# Fitting a nanobody to a helix and its neighbouring loops on ParC

How does a protein grip a surface where small hydrophobic side chains sit among charged ones? On the partitioning-associated protein ParC, from Pseudomonadota, one site mixes helical alanines with acidic residues, while nearby loops and strands add leucines, a histidine and more charge. Covering the nonpolar parts risks stripping water from the charges beside them.

The target sequence is: MIAIEPKALQEAADAHLVRGAEIRAAEDGEGLVVIVDLGEDRRVVGLARNRGVRYFQSFDGAAALLLERGISKFAANTVGWTPRTQPKWMKHRGHNCEGLIAAASI

The binder, a nanobody, starts as: EVQLVESGGGLVQPGGSLTLSCAASGSISNALLLAWYRQAPGKKRELVAGILRSDFLLYADSVKGRFTISRDNAKNSVYLQMNSLRAEDTAVYYCAVYFSGPRLEDHWGQGTLVTVSS

A model of the two together, with the target as the first chain:
Amino acid sequence: MIAIEPKALQEAADAHLVRGAEIRAAEDGEGLVVIVDLGEDRRVVGLARNRGVRYFQSFDGAAALLLERGISKFAANTVGWTPRTQPKWMKHRGHNCEGLIAAASI
Amino acid sequence: EVQLVESGGGLVQPGGSLTLSCAASGSISNALLLAWYRQAPGKKRELVAGILRSDFLLYADSVKGRFTISRDNAKNSVYLQMNSLRAEDTAVYYCAVYFSGPRLEDHWGQGTLVTVSS
């Protein structure tokens, strides 16, 4: 999967080319990545100057990148991900999870 | 409003090459996106290749390594070099230029037909 650098991602968002986004665990186990859907193609969000894939350690950091670029609707995929910071719903261990808010809303 | 005229389509044998051209009636130097789309019979229009303003290149997986998009801002032109053509590349090819606003499709040319057949 070829990376898209932050400047190009902003331009693609401004051109309304972004059809969707997903925050998910990287296949290589290095953390969370952001995948953007550009119509016929999907791109992983990369570092500036084509320096490779950008990894995030939290959904909050990954979501902030998308929101800053006007991408306000996206999926969160927690398969293969364990939070470093325990979310509020996890700190009561065994507590009823009624009213649980999806990670993309935090 | 910028007007777009595509040219360079035609009949070519599999493995052949064509160069498509798109002439714009005004400056394209500040466009957010310069793109080629194609539409085969009975299929939806799909992005083939694009250049973002930062010069970031986009290619559909089906054309990577075979097609090259380029531009000449001085001539207000966008090009698509198509090599190693296949039957599945048969389509009407459309040039698109996007500056800003709610709808990308407002800046399409009339299309140029590419037929890949033995």

Numbering runs sequentially along each chain, without an antibody scheme, and CDR1 to CDR3 are the nanobody's binding loops. Each design is built from and compared with the best so far, called the reference. However plausible, all structures and outcomes here are computed, not measured.

## Where the target's helix meets a loop

Does L33->V favour or disfavour binding, given that this CDR1 leucine rests on target A15 and L17? It is predicted to disfavour it. The binder no longer finds a convincing position, perhaps because valine is too short to reach L17.

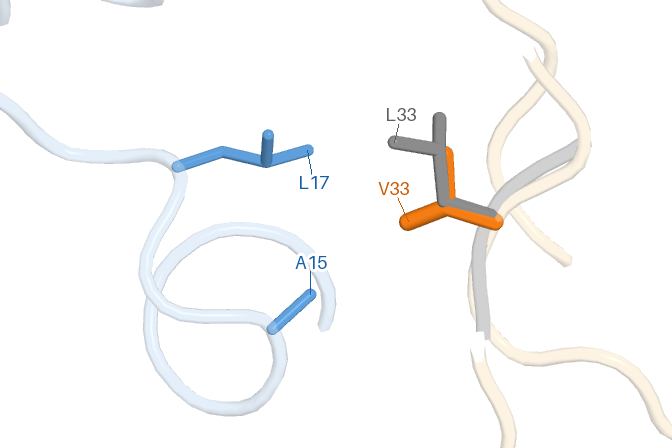
L33->V near target A15 and L17, with the old side chain gray, the new one orange and target residues blue. Here and below, any dashes link polar atoms that lie close in one sampled model; some don't hold up in repeat predictions, and the text doesn't count them.

Does binding get worse or better with G101->N, at a CDR3 glycine whose backbone hydrogen-bonds to target H16? Neither, the prediction says. Asparagine lies against target D14 instead, apparently an even trade, and the reference stays.

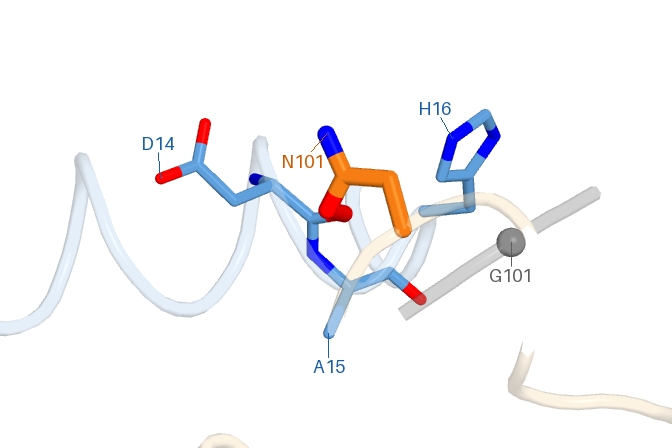
G101->N beside target D14, A15 and H16.

What, is the effect of Y98->R, where the CDR3 tyrosine touches target A15? Neutral, as modelled. Arginine keeps that contact and hydrogen-bonds to the A15 backbone, while binder L104 gains contact with target A15 and H16. The cost of partly burying a charge may cancel these gains, and the mutation is not kept.

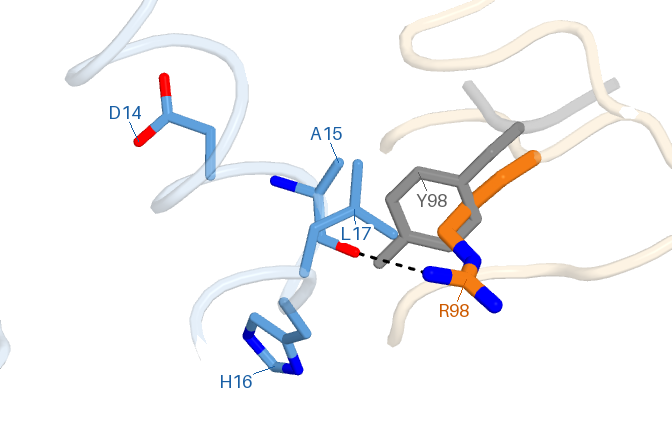
Y98->R with target D14, A15, H16 and L17.

## CDR2 and CDR1 along the helix

Binder L52 sits against A8, E11 and A12 on the target's helix. Is L52->H a downgrade? Yes, a large predicted one. No reliable arrangement emerges, which suggests that a polar ring suits this alanine patch poorly.

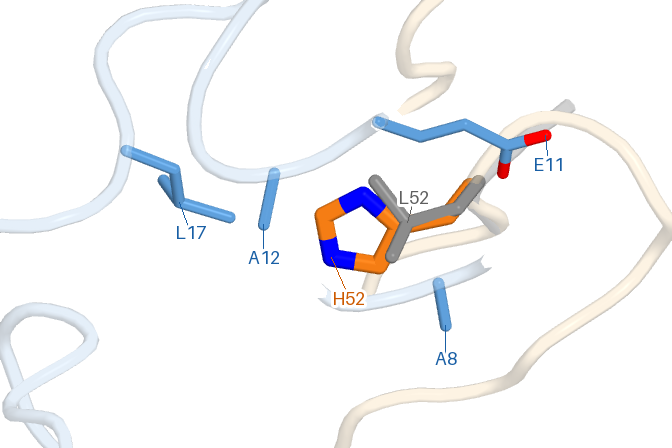
L52->H laid onto the reference pose, near target A8, E11, A12 and L17.

Binder S54 touches target K7 and hydrogen-bonds to E11 through backbone and side chain, while binder P102 only grazes target H16. Is S54->N with P102->T worth it? Probably not: binding is predicted to fall sharply, and the binder's placement becomes uncertain. Disturbing serine's hold on E11 is a reasonable suspect, though the mutations cannot be separated.

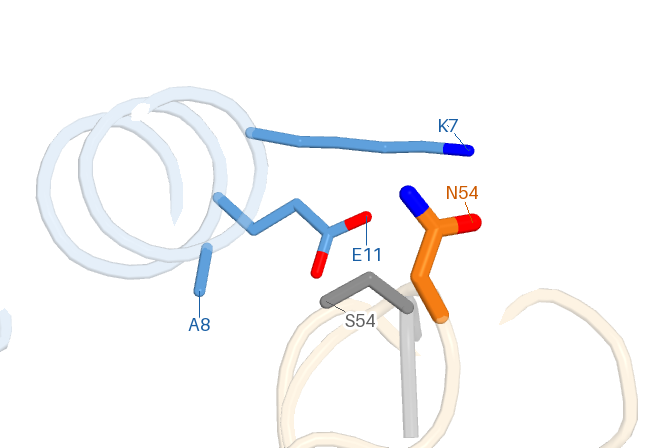
S54->N laid onto the reference pose, near target K7, A8 and E11.

In CDR2, F56 covers target I4 and A8, and L58 just brushes target L17, L38 and R43. Do F56->V and L58->M together favour binding? They are predicted to, and this design becomes the reference. V56 retains A8 and M58 settles against L17 and L38, although binder L32 loses contact with target A15. Flexible methionine may reach the target's leucines more easily, but either mutation could supply the gain.

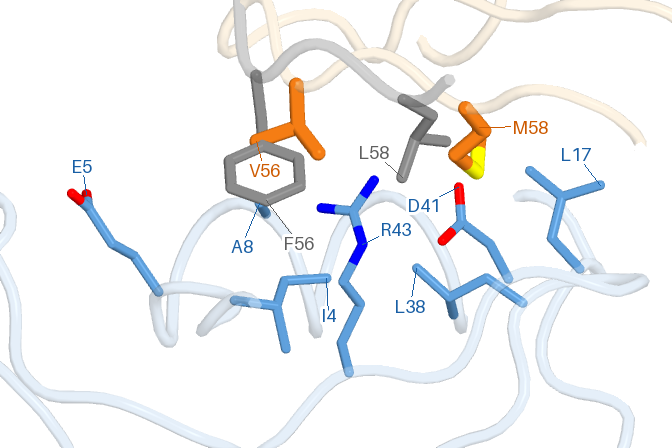
F56->V and L58->M among target residues including I4, A8, L17 and L38.

Binder L33 now leans only on target L17. Is binding worse or better with L33->F? Better, by prediction, so F33 is carried forward. Its partner is still L17, so the gain has no new contact to explain it; the larger ring may simply fill the space more fully.

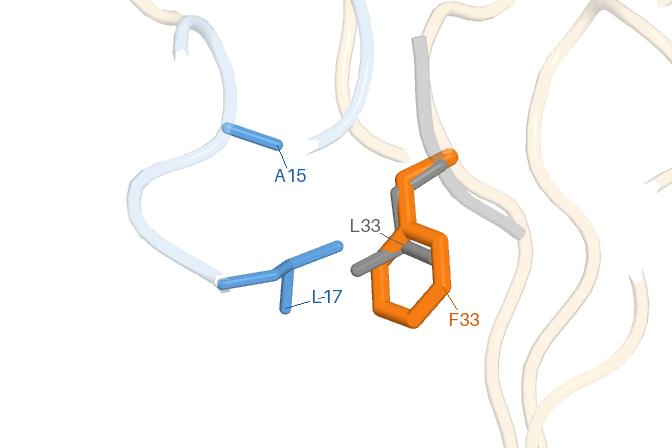
L33->F beside target A15 and L17.

Binder L52 covers target A8, E11 and A12, while binder R53 holds E11 by a backbone hydrogen bond and a salt bridge. What is the effect of L52->F with R53->L? Strongly negative, as computed. F52 keeps the same partners and L53 keeps the backbone bond and touches E11, but the salt bridge goes. The binder shifts: its Y98 meets target L17, while its L57 and D61 lose backbone bonds to target R43 and E40. Extra bulk, lost charge or both may be responsible.

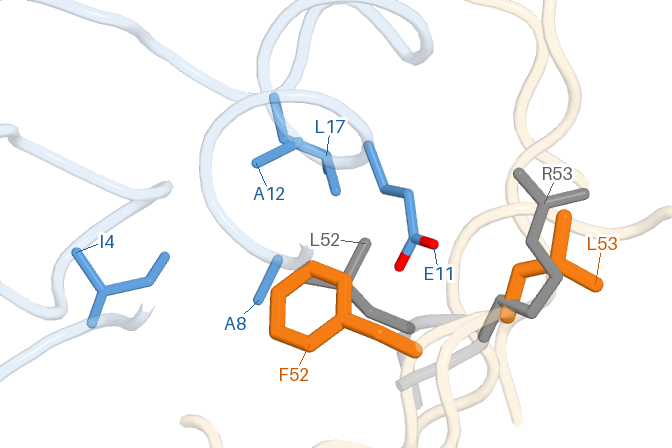
L52->F and R53->L with target I4, A8, E11, A12 and L17.

## Around the acidic residues

Is Y59->F a downgrade, when this CDR2 tyrosine hardly reaches target D41? No, it is predicted to be a lateral move, and the reference stays. Phenylalanine makes equally faint contact, so the hydroxyl probably contributes little.

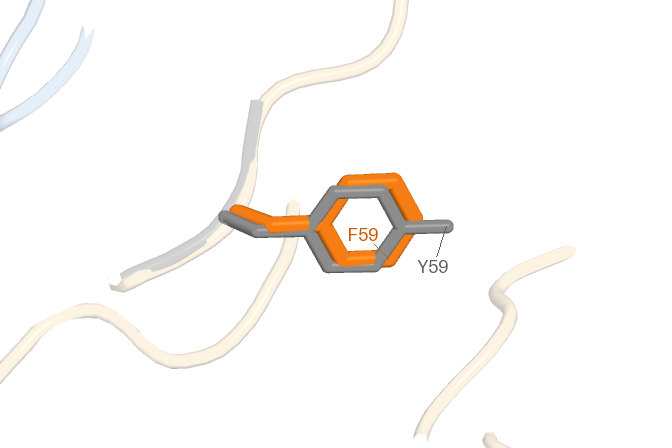
Y59->F, with no target residue close enough to be drawn.

In the reference, CDR1's L32 lies across target E11, D14 and A15. Is L32->Y worth making? Probably not, as a steep fall in binding is expected. The modelled complex has no dependable geometry, possibly because tyrosine is too bulky to lie against the helix.

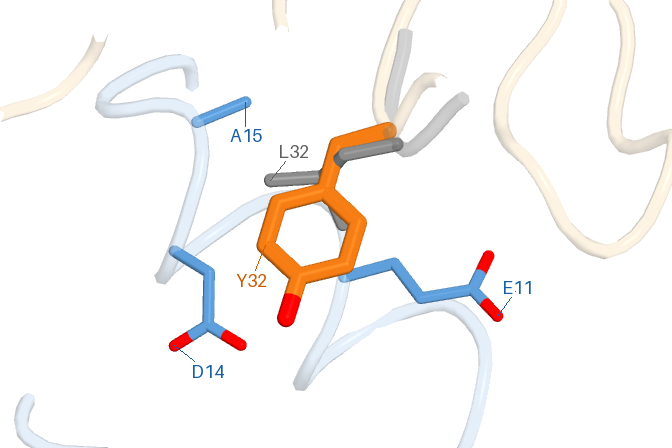
L32->Y near target E11, D14 and A15.

Does it favour binding to pair L32->A, at that same helix contact, with M58->I, where the binder's methionine meets target L17 and L38? The pair is predicted to disfavour it heavily. A32 only skims target E11, I58 keeps L38 but loses L17, and binder R53 loses its salt bridge to E11. Both new side chains seem short of reach, though their shares of the loss are unknown.

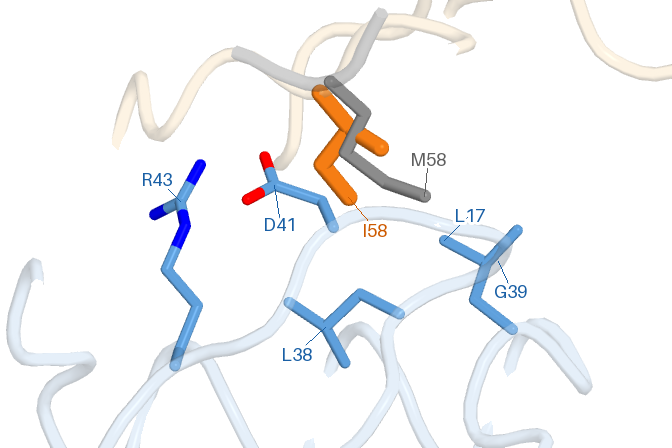
M58->I with target L17, L38, G39, D41 and R43.

## The surface from target E11 to L17

Binder Y98 has no steady target contact in this reference. Does binding get worse or better with Y98->L? Better, most likely: the prediction improves, and this becomes the reference. Leucine rests on target A15, whose methyl group plausibly suits a compact nonpolar partner.

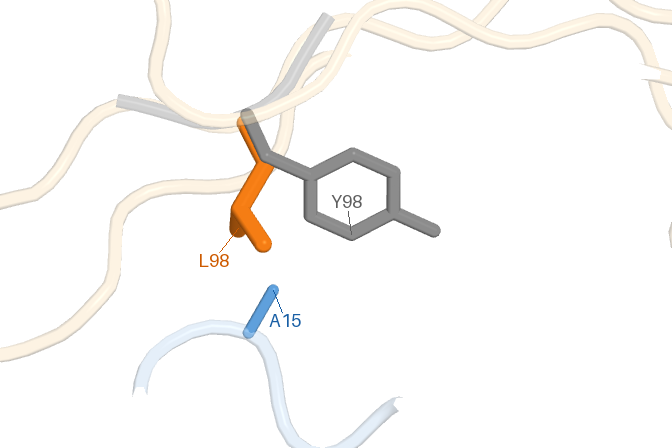
Y98->L beside target A15.

What is the effect of R53->Y with L98->N, where the binder's arginine bonds through its backbone to target E11 and its leucine covers target A15? Very negative, by prediction. The binder cannot be placed with confidence. A polar amide may be a poor partner for A15, but losing arginine could matter as much.

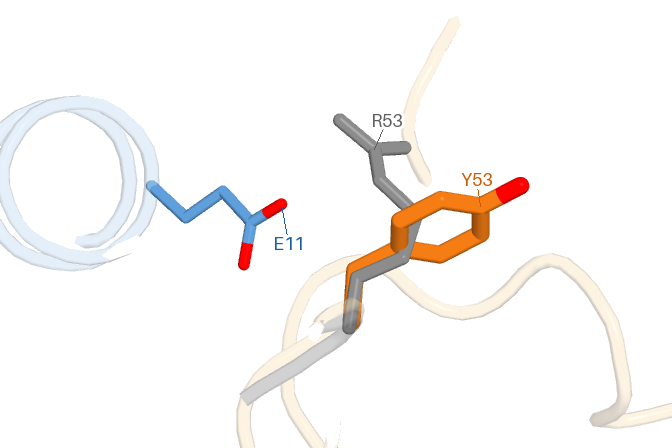
R53->Y beside target E11.

Binder F33 contacts target L17, and binder R53 has its backbone bond to target E11. Should F33->L with R53->N count as a downgrade? Yes, a large computed one. L33 touches target A15 and L17, N53 keeps the bond and lies against E11, and binder L104 gains A15. These contacts do not explain the drop, although leucine has already ranked below phenylalanine at 33.

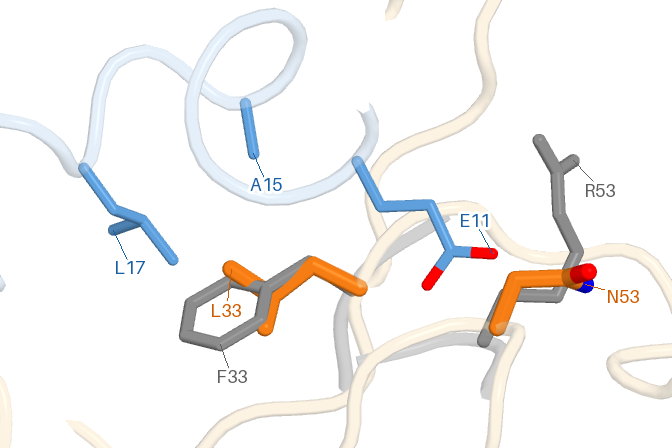
F33->L and R53->N with target E11, A15 and L17.

Is F33->G worth trying, taking away the binder ring that meets target L17? Probably not; predicted binding falls a long way. Glycine makes no lasting contact, and binder L32 and R53 lose their packing and backbone bond, respectively, with target E11. Binder S54, Y59 and G101 pick up contacts with target A8, D41 and D14, but these apparently cannot replace a large hydrophobic side chain.

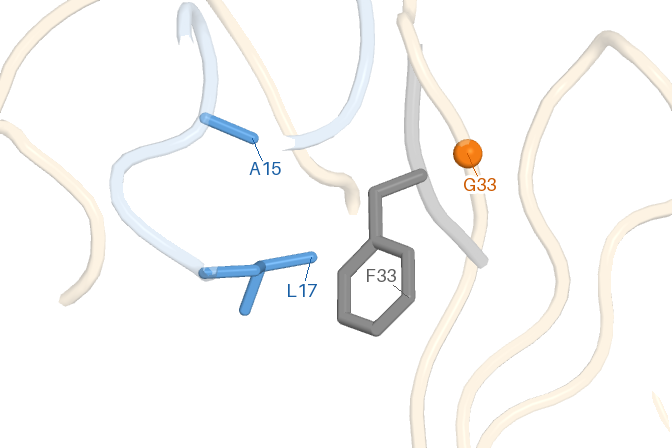
F33->G near target A15 and L17.

## The target's loops, strands and adjoining helix

Binder Y59 grazes target D41, and CDR3's L104 rests on target H16. Do Y59->R and L104->Y favour or disfavour binding? They are predicted to disfavour it strongly. R59 still hardly reaches D41 and Y104 stays on H16, but framework K64 loses its salt bridge to D41. Binder D61 is no longer near that acid, while binder E46 comes close to target E40. A poorer charge balance may contribute, with neither mutation isolated.

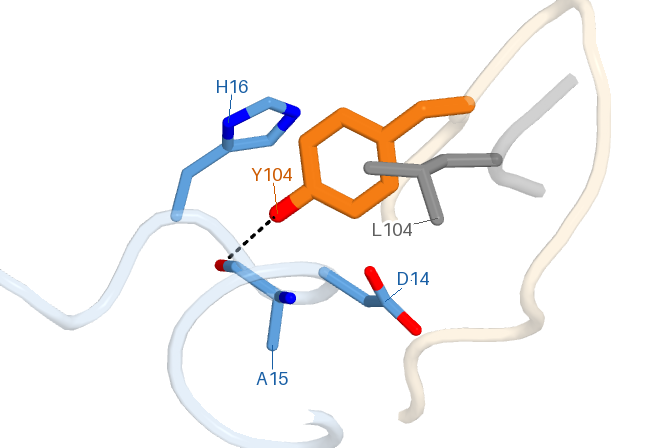
L104->Y with target D14, A15 and H16.

Is binding worse or better with M58->R, at the binder methionine that spans target L17 and L38? Much worse, according to the prediction. No trustworthy binding mode appears, probably because leucines offer nothing to stabilise a buried charge.

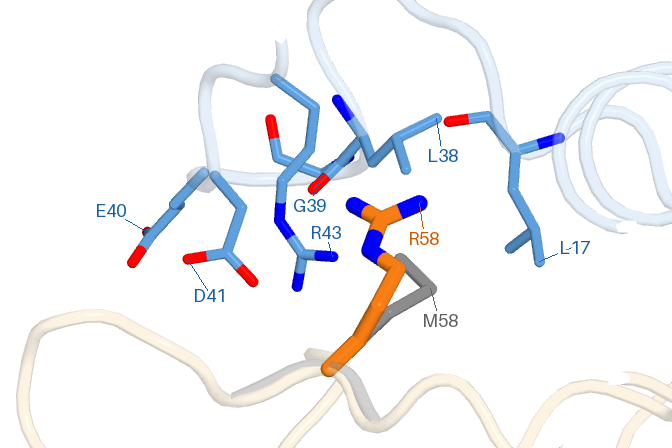
M58->R laid onto the reference pose, near target residues including L17, L38 and R43.

What, does Y59->F do in the present reference, where the binder's tyrosine still only skims target D41? Nothing, essentially: the predicted effect is neutral, and Y59 stays. Phenylalanine is just as peripheral, again suggesting a dispensable hydroxyl.

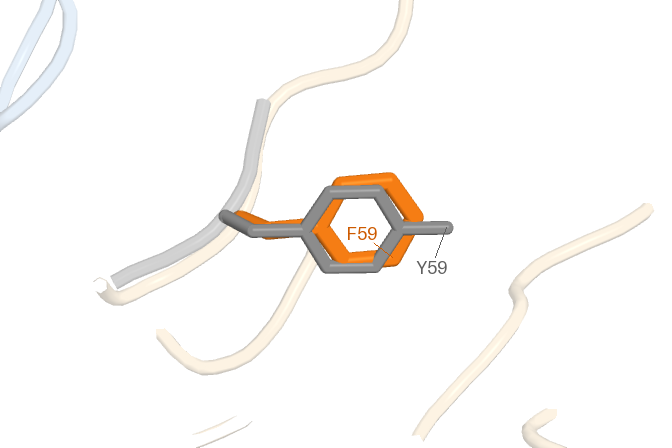
Y59->F, with no target residue near enough to show.

Binder S54 hydrogen-bonds to target E11, and binder L98 covers target A15. Is S54->N with L98->Y a downgrade? Yes, a severe predicted one, with no well-defined complex. Tyrosine at 98 ranks below leucine but allowed a defined complex earlier, so suspicion falls on N54, although it is never tested alone.

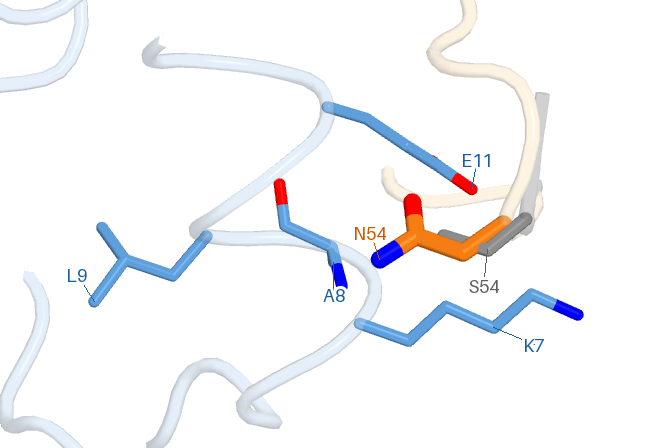
S54->N laid onto the reference pose, near target K7, A8, L9 and E11.

## The whole interface

The best design of the series carries L33->F, F56->V, L58->M and Y98->L. Its predicted binding ranks far above the start's, and its interface is modelled with confidence.

Its sequence is: EVQLVESGGGLVQPGGSLTLSCAASGSISNALFLAWYRQAPGKKRELVAGILRSDVLMYADSVKGRFTISRDNAKNSVYLQMNSLRAEDTAVYYCAVLFSGPRLEDHWGQGTLVTVSS

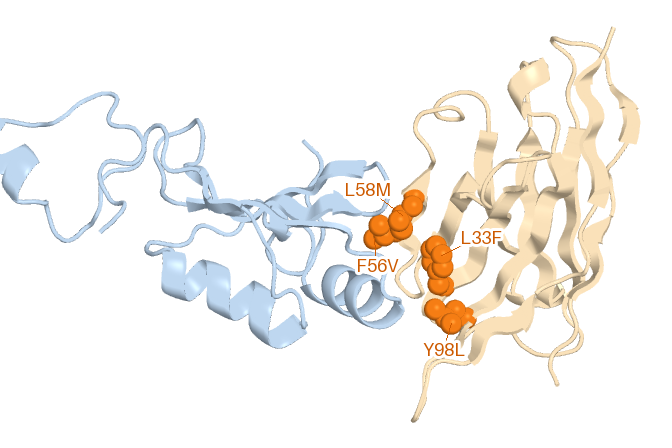
The final complex, with the target pale blue, the binder pale orange and side chains that differ from the start as orange spheres.

The predictions favour hydrophobic side chains sized to each part of ParC. Along the target's helix, that means binder leucines at 32 (on E11, D14 and A15), 52 (on A8, E11 and A12) and 98 (on A15). Target L17 is best met by phenylalanine at binder 33 and methionine at 58, which also reaches target L38. M58 shares its credit with binder V56, on target A8.

The favoured polar contacts centre on target E11, held by the backbone of binder R53 and by S54. Every design replacing either ranks far lower, though always with another mutation present. Binder L57 and D61 add backbone bonds to target R43 and E40, and binder K64 pairs with target D41. Binder positions 59 and 101 tolerate phenylalanine and asparagine, respectively, without gain.

The predictions argue against small residues at binder position 33, tyrosine at 32, histidine at 52 and arginine at 58, and they suggest caution with anything that disturbs the bonds to target E11 or D41.